# Side-chain replacements in a minibinder for 8-oxo-dGTP diphosphatase

The target is 8-oxo-dGTP diphosphatase from Rhizophagus irregularis.

Target sequence: MAYIRGQGFITIEYDCWASMRKHLLLVSTVVINDNLQLLISRRNDDVEALAGHWQFPGGKVEDNEECSAAALRELKEETGIEIFDKLFHWKHFHFNSSTYEGIDIFLVYTTQGSRHMEKEKNSEWIFVPLHELQSYSPLCPSIYTAIDAGLNDCIVTNSCYNVLNSGELVSLGE

Starting binder sequence: GKITISIPDLIILLERYKKYDPDAADFIDKIIEILKNGEDPSPDQLRMIVEVVLFFYENGLSDDVEVIIE

Computed backbone of the complex, before any changes:
């Protein structure tokens, strides 16, 4: 690693050593209803990771499993919601973690209700208005990343065109 | 690889990063203080700077700052 500071700037040369670590991949599905409400649940206080944090449905991608398949599987297992159409793959976010490579975020619009499938892991799933999402504190860190990357705009824009694209979202452009 | 960024822009990214990694907040604050004082970061502080800048760059969250990645 090399470092230079001058003229109000910093220049750092770095090696790619971090890319040699083993990584697991996560998925999350943002479930949106026809009232622009999002499905979230609070992780129980006794779980090993991110206890007490509010989360979207999701989990780890299993060996030899596609990210979209993992998202559908986790959604059904945790909430009982079954989606037979495609989930919209919105974005992948990278983590600064020795364990997790990152997370792929999917979206789906549905009128289905959720069921509380895993009472030992999390609270009942609730639909909350998009504009109230950040009042549920703390959120899992990946949710803050998604919000800052434009999740609100993505949800609102695509709610107008969801009917025109069977499982795919269409950008209106600028 | 190689990162070039202005000190003011780097401080902006470091301040923002704390919400994504609250456990790192105290360490980040020390880096910010070092930069404001014109002092040289330690190797561990440089590693954190690289990780923070790349987090914002790779996730498309750096559009409002000028960062050069080579």
């Amino acid at each position: 690693m090399a470092y230079i500071r001058g003229q109000g700037f910093i220049t750092i040369e770095y090696d790619c050593w971090a890319s040699m670590r083993k990584h697991l991949l996560l998925v999350s599905t943002v479930v949106i209803n026809d009232n622009l409400q999002l499905l979230i649940s609070r992780r129980n206080d006794d779980v090993e990771a991110l206890a007490g944090h509010w989360q979207f449905p999701g989990g780890k991608v299993e060996d030899n499993e596609e990210c979209s398949a993992a998202a559908l599987r986790e959604l059904k297992e945790e909430t009982g919601i079954e989606i037979f159409d495609k989930l919209f793959h919105w974005k992948h976010f990278h983590f600064n973690s020795s364990t997790y490579e990152g997370i792929d975020i999917f979206l789906v619009y549905t009128t289905q209700g959720s069921r509380h499938m895993e009472k030992e892991k999390n609270s009942e799933w609730i639909f909350v208005p998009l504009h109230e999402l950040q009042s549920y504190s703390p959120l899992c860190p990946s949710i803050y990343t998604a919000i800052d990357a434009g999740l609100n705009d993505c949800i609102v824009t695509n709610s107008c065109y969801n009917v025109l694209n069977s499982g795919e979202l269409v950008s209106l452009g600028e | 690889g190689k990162i070039t960024i202005s000190i003011p822009d780097l401080i902006i990214l470091l301040e923002r990063y704390k919400k994504y990694d609250p456990d790192a907040a105290d360490f980040i604050d020390k880096i910010i203080e070092i930069l404001k004082n014109g002092e040289d970061p330690s190797p561990d502080q440089l590693r954190m700077i690289v990780e923070v800048v790349l987090f914002f760059y790779e996730n498309g969250l750096s559009d409002d700052v000028e960062v050069i990645i080579e």

All structures and binding outcomes here are computed predictions, and none comes from an experiment.

## Mutant 1: E58D

Problem: The template, meaning the best design so far, is at this point the starting binder. Suppose it carries E58D. Would it be predicted to become a poorer binder of the target?

Solution: Yes, a poorer one. E58, in the binder's third helix, rests against H94 on a target strand, and D58 does too. Aspartate keeps the negative charge but is one methylene shorter, so it may meet the histidine less comfortably. The replacement is not kept.

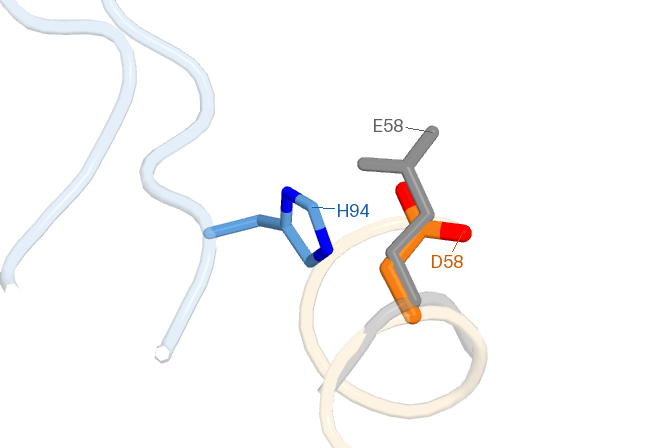
E58D beside target H94, with the old side chain in gray, the new one in orange and the target in blue. The close-ups each come from a single predicted structure, whose polar contacts are dashed; the discussion ignores those that don't recur across predictions.

## Mutant 2: K2R and E51K

Problem: Is the mutant with K2R and E51K predicted to bind the target more strongly?

Solution: No, it appears to bind more weakly. In the template, K2 on the binder's opening strand lies against target T11 and E13, while E51 in the third helix makes a backbone hydrogen bond to target N96. The mutant cannot be placed reliably on the target, so its contacts are unknown. K2R preserves a charge and E51K reverses one, making the latter the likelier suspect, but this pair cannot separate them. Both are discarded.

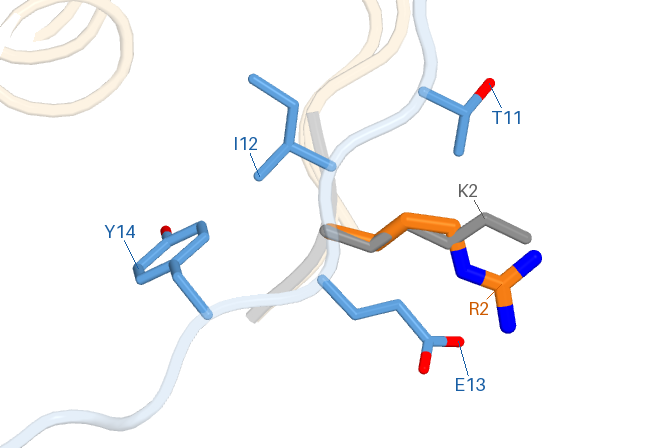
K2R, laid onto the template's pose, with target T11, I12, E13 and Y14.

## Mutant 3: R47I and L54H

Problem: Does the modelled binder bind the target better with R47I and L54H?

Solution: Yes, better. Both positions are in the third helix. R47 lies against target W17, whereas I47 meets target M1, a nonpolar partner well suited to isoleucine. L54 only rests on target Y14, but H54 also hydrogen-bonds to it and touches target W17, since its ring can serve as both a flat surface and a polar partner.

Elsewhere, binder L10 gains contact with target I10, and binder V50 with target W17. The improvement belongs to the pair, and both replacements enter the template.

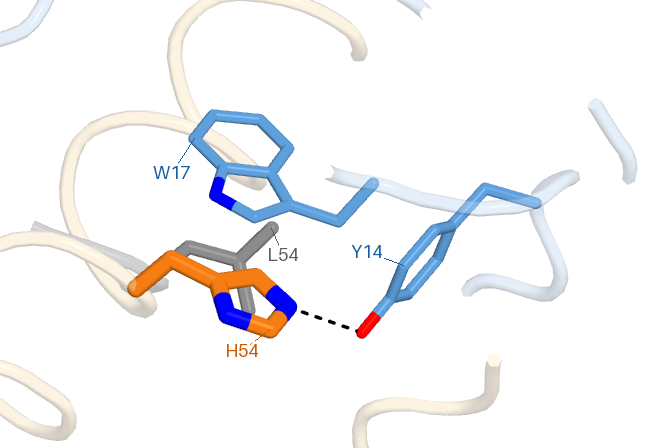
L54H with target Y14 and W17.

## Mutant 4: I47R

Problem: Judge the I47R mutant: does predicted binding to the target drop?

Solution: Yes, it drops steeply. Restoring arginine removes the isoleucine that sits against target M1, and no dependable binding arrangement emerges. Because binder H54 stays in place, this mutant isolates position 47 and shows that the histidine alone does not sustain the earlier gain. A compact, nonpolar side chain probably suits this spot better than a long, charged one. The template keeps I47.

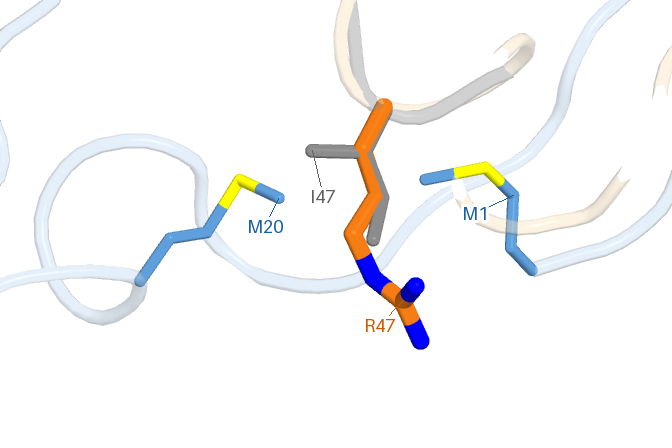
I47R, superimposed on the template's pose, near target M1 and M20.

## Mutant 5: E58D

Problem: Suppose E58D is present alongside I47 and H54. Would the model make this a poorer binder of the target?

Solution: Yes, a poorer one. In this template, binder E58 only grazes target W17 and H94, and D58 retains just the faint touch on H94. Shorter reach may contribute, although such marginal contacts explain little. E58 stays.

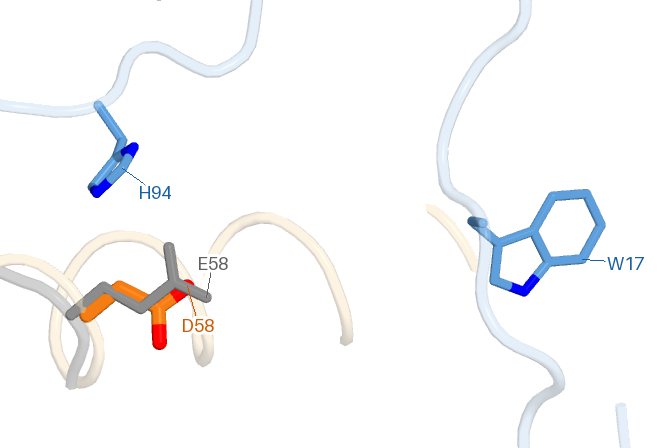
E58D with target W17 and H94.

## Mutant 6: E51K

Problem: Is the mutant with E51K alone predicted to bind the target more strongly?

Solution: No, it appears to bind far more weakly. Binder E51 leans on target W17 and makes its backbone hydrogen bond to target N96. With K51, the binder's position becomes uncertain.

Lysine has the same backbone atoms, so the cause presumably lies in the side chain, perhaps in bringing a positive charge near target R21. This also makes E51K a plausible cause of the loss in mutant 2, without clearing K2R. The template is unchanged.

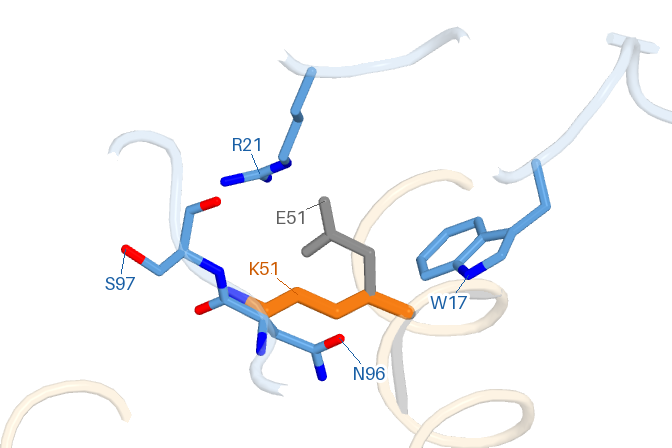
E51K, laid onto the template's pose, among target W17, R21, N96 and S97.

## Mutant 7: K19R

Problem: Does the binder bind the target better with K19R, according to the prediction?

Solution: Yes, better. K19, in the binder's first helix, lies against Y144 and forms a salt bridge with D148, both on a target helix. R19 keeps both interactions, so the gain involves no new partner. Arginine's flat guanidinium group can offer a carboxylate two hydrogen bonds and sit well against an aromatic ring, which may make the same contacts more favorable. R19 joins the template.

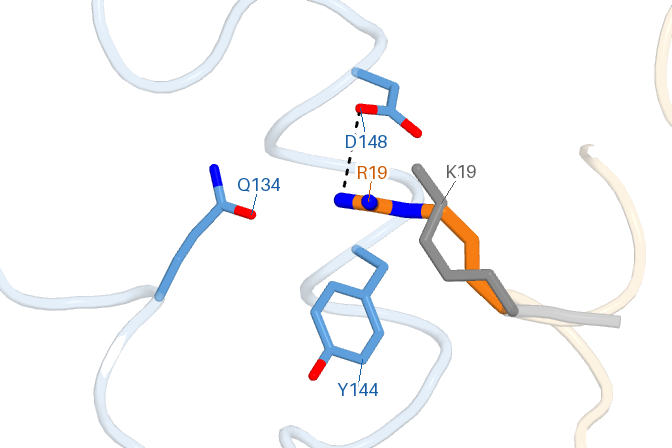
K19R with target Q134, Y144 and D148.

## Mutant 8: E58D

Problem: Judge E58D now that the template carries R19: does computed binding drop?

Solution: Yes, it drops. Binder E58 and D58 each merely brush target H94, so the contacts do not account for the difference. Glutamate generally favors helices more than aspartate does, and a less stable third helix would fit the loss in each template tested. E58 is retained.

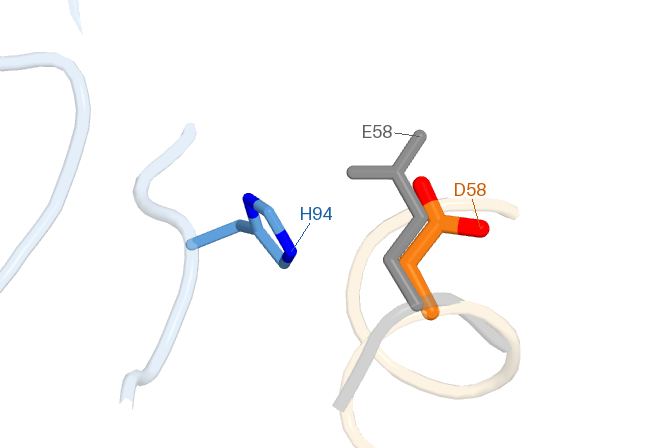
E58D next to target H94.

## Mutant 9: R19E and E58D

Problem: Suppose R19E and E58D are both present. Would this be a poorer binder in the prediction?

Solution: Yes, a much poorer one. The template pairs binder R19 with target Y144 and D148, while binder E58 lightly touches target H94. The mutant has no trustworthy placement. Glutamate at 19 would turn attraction to target D148 into repulsion, a likely reason for the size of the loss. However, E58D is unfavorable by itself, so the blame cannot be divided exactly. Neither is adopted.

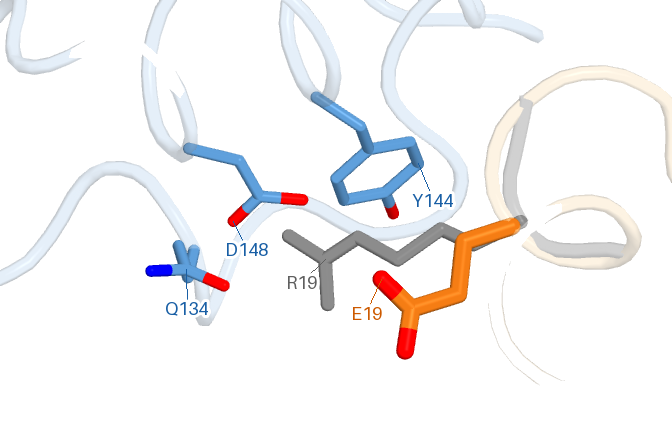
R19E, superimposed on the template's pose, with target Q134, Y144 and D148.

## Mutant 10: R19A

Problem: Is the R19A mutant predicted to bind the target more strongly?

Solution: No, it appears to bind far more weakly, and the model cannot settle on how it docks. Alanine lacks both the charge to pair with target D148 and the length to cover target Y144 as arginine does. Since it introduces no opposing charge, the result suggests that avoiding repulsion is not enough and that R19 actively helps hold the binder. R19 remains.

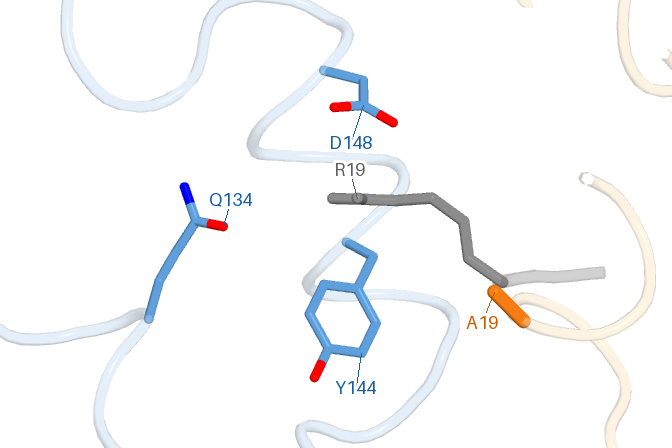
R19A with target Q134, Y144 and D148.

## Mutant 11: N59F

Problem: Does N59F give better predicted binding to the target?

Solution: No, much worse. N59, in the binder's third helix, sits against target F93 and hydrogen-bonds to the backbone of target H94. The F59 mutant yields no convincing complex. An aromatic ring might seem a good match for target F93, but phenylalanine cannot make that side-chain hydrogen bond and may be too bulky for the space. The template keeps N59.

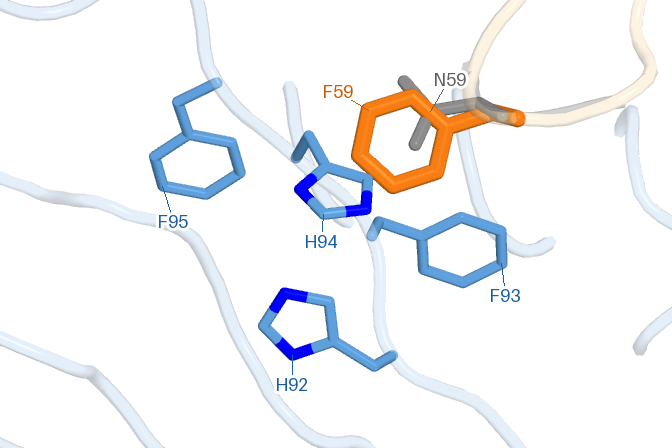
N59F, laid onto the template's pose, beside target H92, F93, H94 and F95.

## Mutant 12: Y17R

Problem: Judge the Y17R mutant: does modelled binding to the target drop?

Solution: Yes, it drops sharply. Y17, in the binder's first helix, hydrogen-bonds to N96 in a target loop. With R17, the binding arrangement is left in doubt. Arginine can donate hydrogen bonds too, so polarity alone seems insufficient. Tyrosine's rigid ring may hold its hydroxyl where it is needed, or the added charge may be unwelcome. Y17 stays.

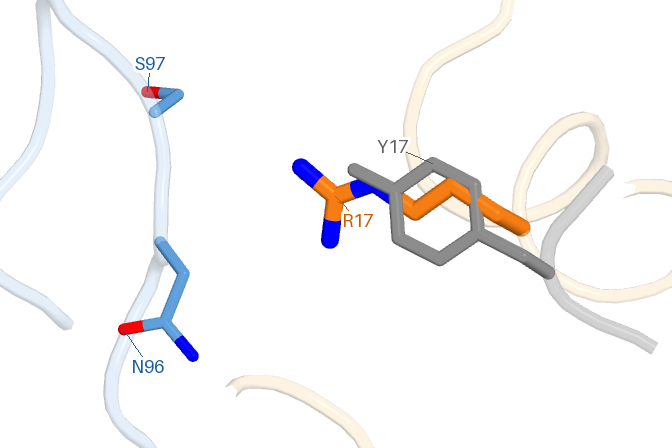
Y17R near target N96 and S97.

## Mutant 13: Y57L

Problem: Suppose Y57L is present. Would this be predicted to become a poorer binder of the target?

Solution: No, a better one. Position 57 lies in the binder's third helix, and neither tyrosine nor leucine makes a lasting contact with the target, so the contacts do not explain the gain. Leucine favors helices and might steady the segment carrying binder H54 and N59, but that is conjecture. L57 is carried into the template.

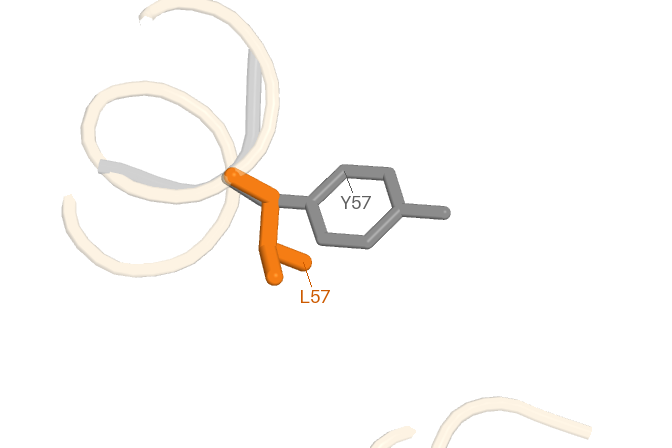
Y57L, with no target residue close enough to be drawn.

## Mutant 14: L61R

Problem: Is the L61R mutant predicted to bind the target more strongly?

Solution: No, it appears to bind far more weakly. L61, in the loop after the binder's third helix, nestles against target D148 and A149, while the R61 mutant cannot be positioned with any assurance. A nearby aspartate does not guarantee a useful salt bridge. Target D148 already engages binder R19 and Y20, so another arginine may crowd the site while giving up leucine's nonpolar fit. L61 is retained.

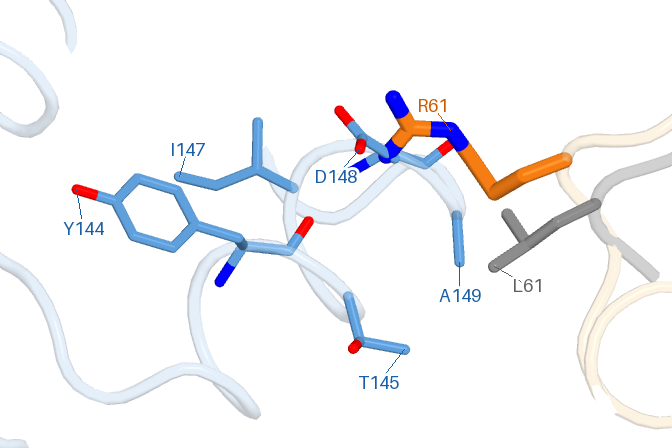
L61R, superimposed on the template's pose, with target Y144, T145, I147, D148 and A149.

## Mutant 15: R19E and E51N

Problem: Does the computed binder bind the target better with R19E and E51N?

Solution: No, much worse. In the template, binder R19 contacts target Y144 and D148, and binder E51 has its backbone hydrogen bond to target N96. The mutant gives no reliable arrangement to compare. Losing the salt bridge could be sufficient, as R19A suggests, so the effect of E51N itself remains unknown. Neither replacement is kept.

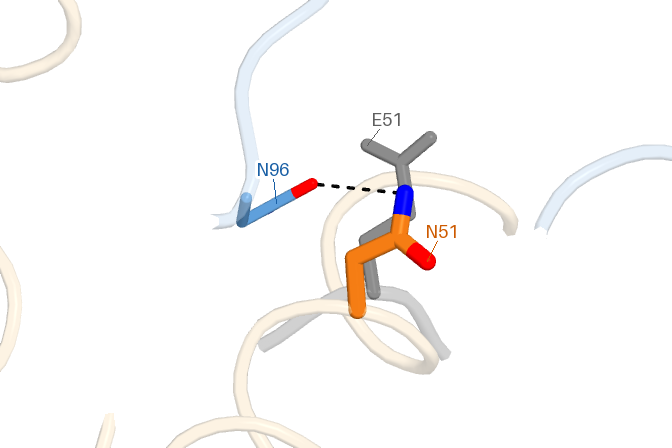
E51N beside target N96.

## The resulting design

The best design overall is mutant 13, which carries K19R, R47I, L54H and Y57L. It is predicted to bind far better than the starting binder, and its interface is modelled with confidence.

Final binder sequence: GKITISIPDLIILLERYKRYDPDAADFIDKIIEILKNGEDPSPDQLIMIVEVVHFFLENGLSDDVEVIIE

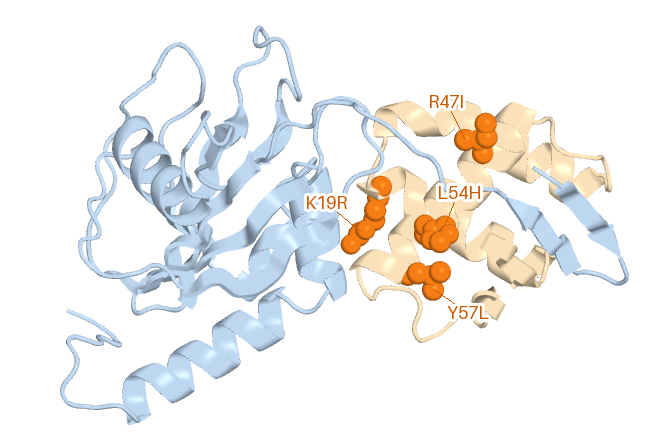
The whole final complex, with the target in pale blue, the binder in pale orange and the side chains that differ from the start as orange spheres.

## What this target wants from a binder

The predicted interface rests on strand pairing: binder G1, I3, I5 and I7 make backbone hydrogen bonds with target Y14, I12, I10 and G8, respectively. Binder L10, L46, I49 and V50 add nonpolar cover over target I10, I12 and Y14, while binder L35 and E39 hydrogen-bond through their backbones to target R5. None of these binder positions is varied here, so their preferences are untested.

On the third helix, the predictions favor nonpolar isoleucine at 47 against target M1, accompanied by histidine at 54, which hydrogen-bonds to target Y14. They favor a small polar amide at 59 to reach the backbone of target H94, and tyrosine at 17 in the first helix for target N96.

At the target helix bearing Y144 and D148, they favor a long, positive side chain at binder position 19, with arginine ahead of lysine. Binder Y20 also hydrogen-bonds to target D148, and leucine is preferred to arginine at 61. The predictions further favor glutamate at 51 and 58 and leucine at 57, although the last two positions have little or no target contact.

They disfavor removing the positive charge at 19, adding one at 17, 47, 51 or 61, placing a bulky ring at 59, and shortening the acidic side chain at 58.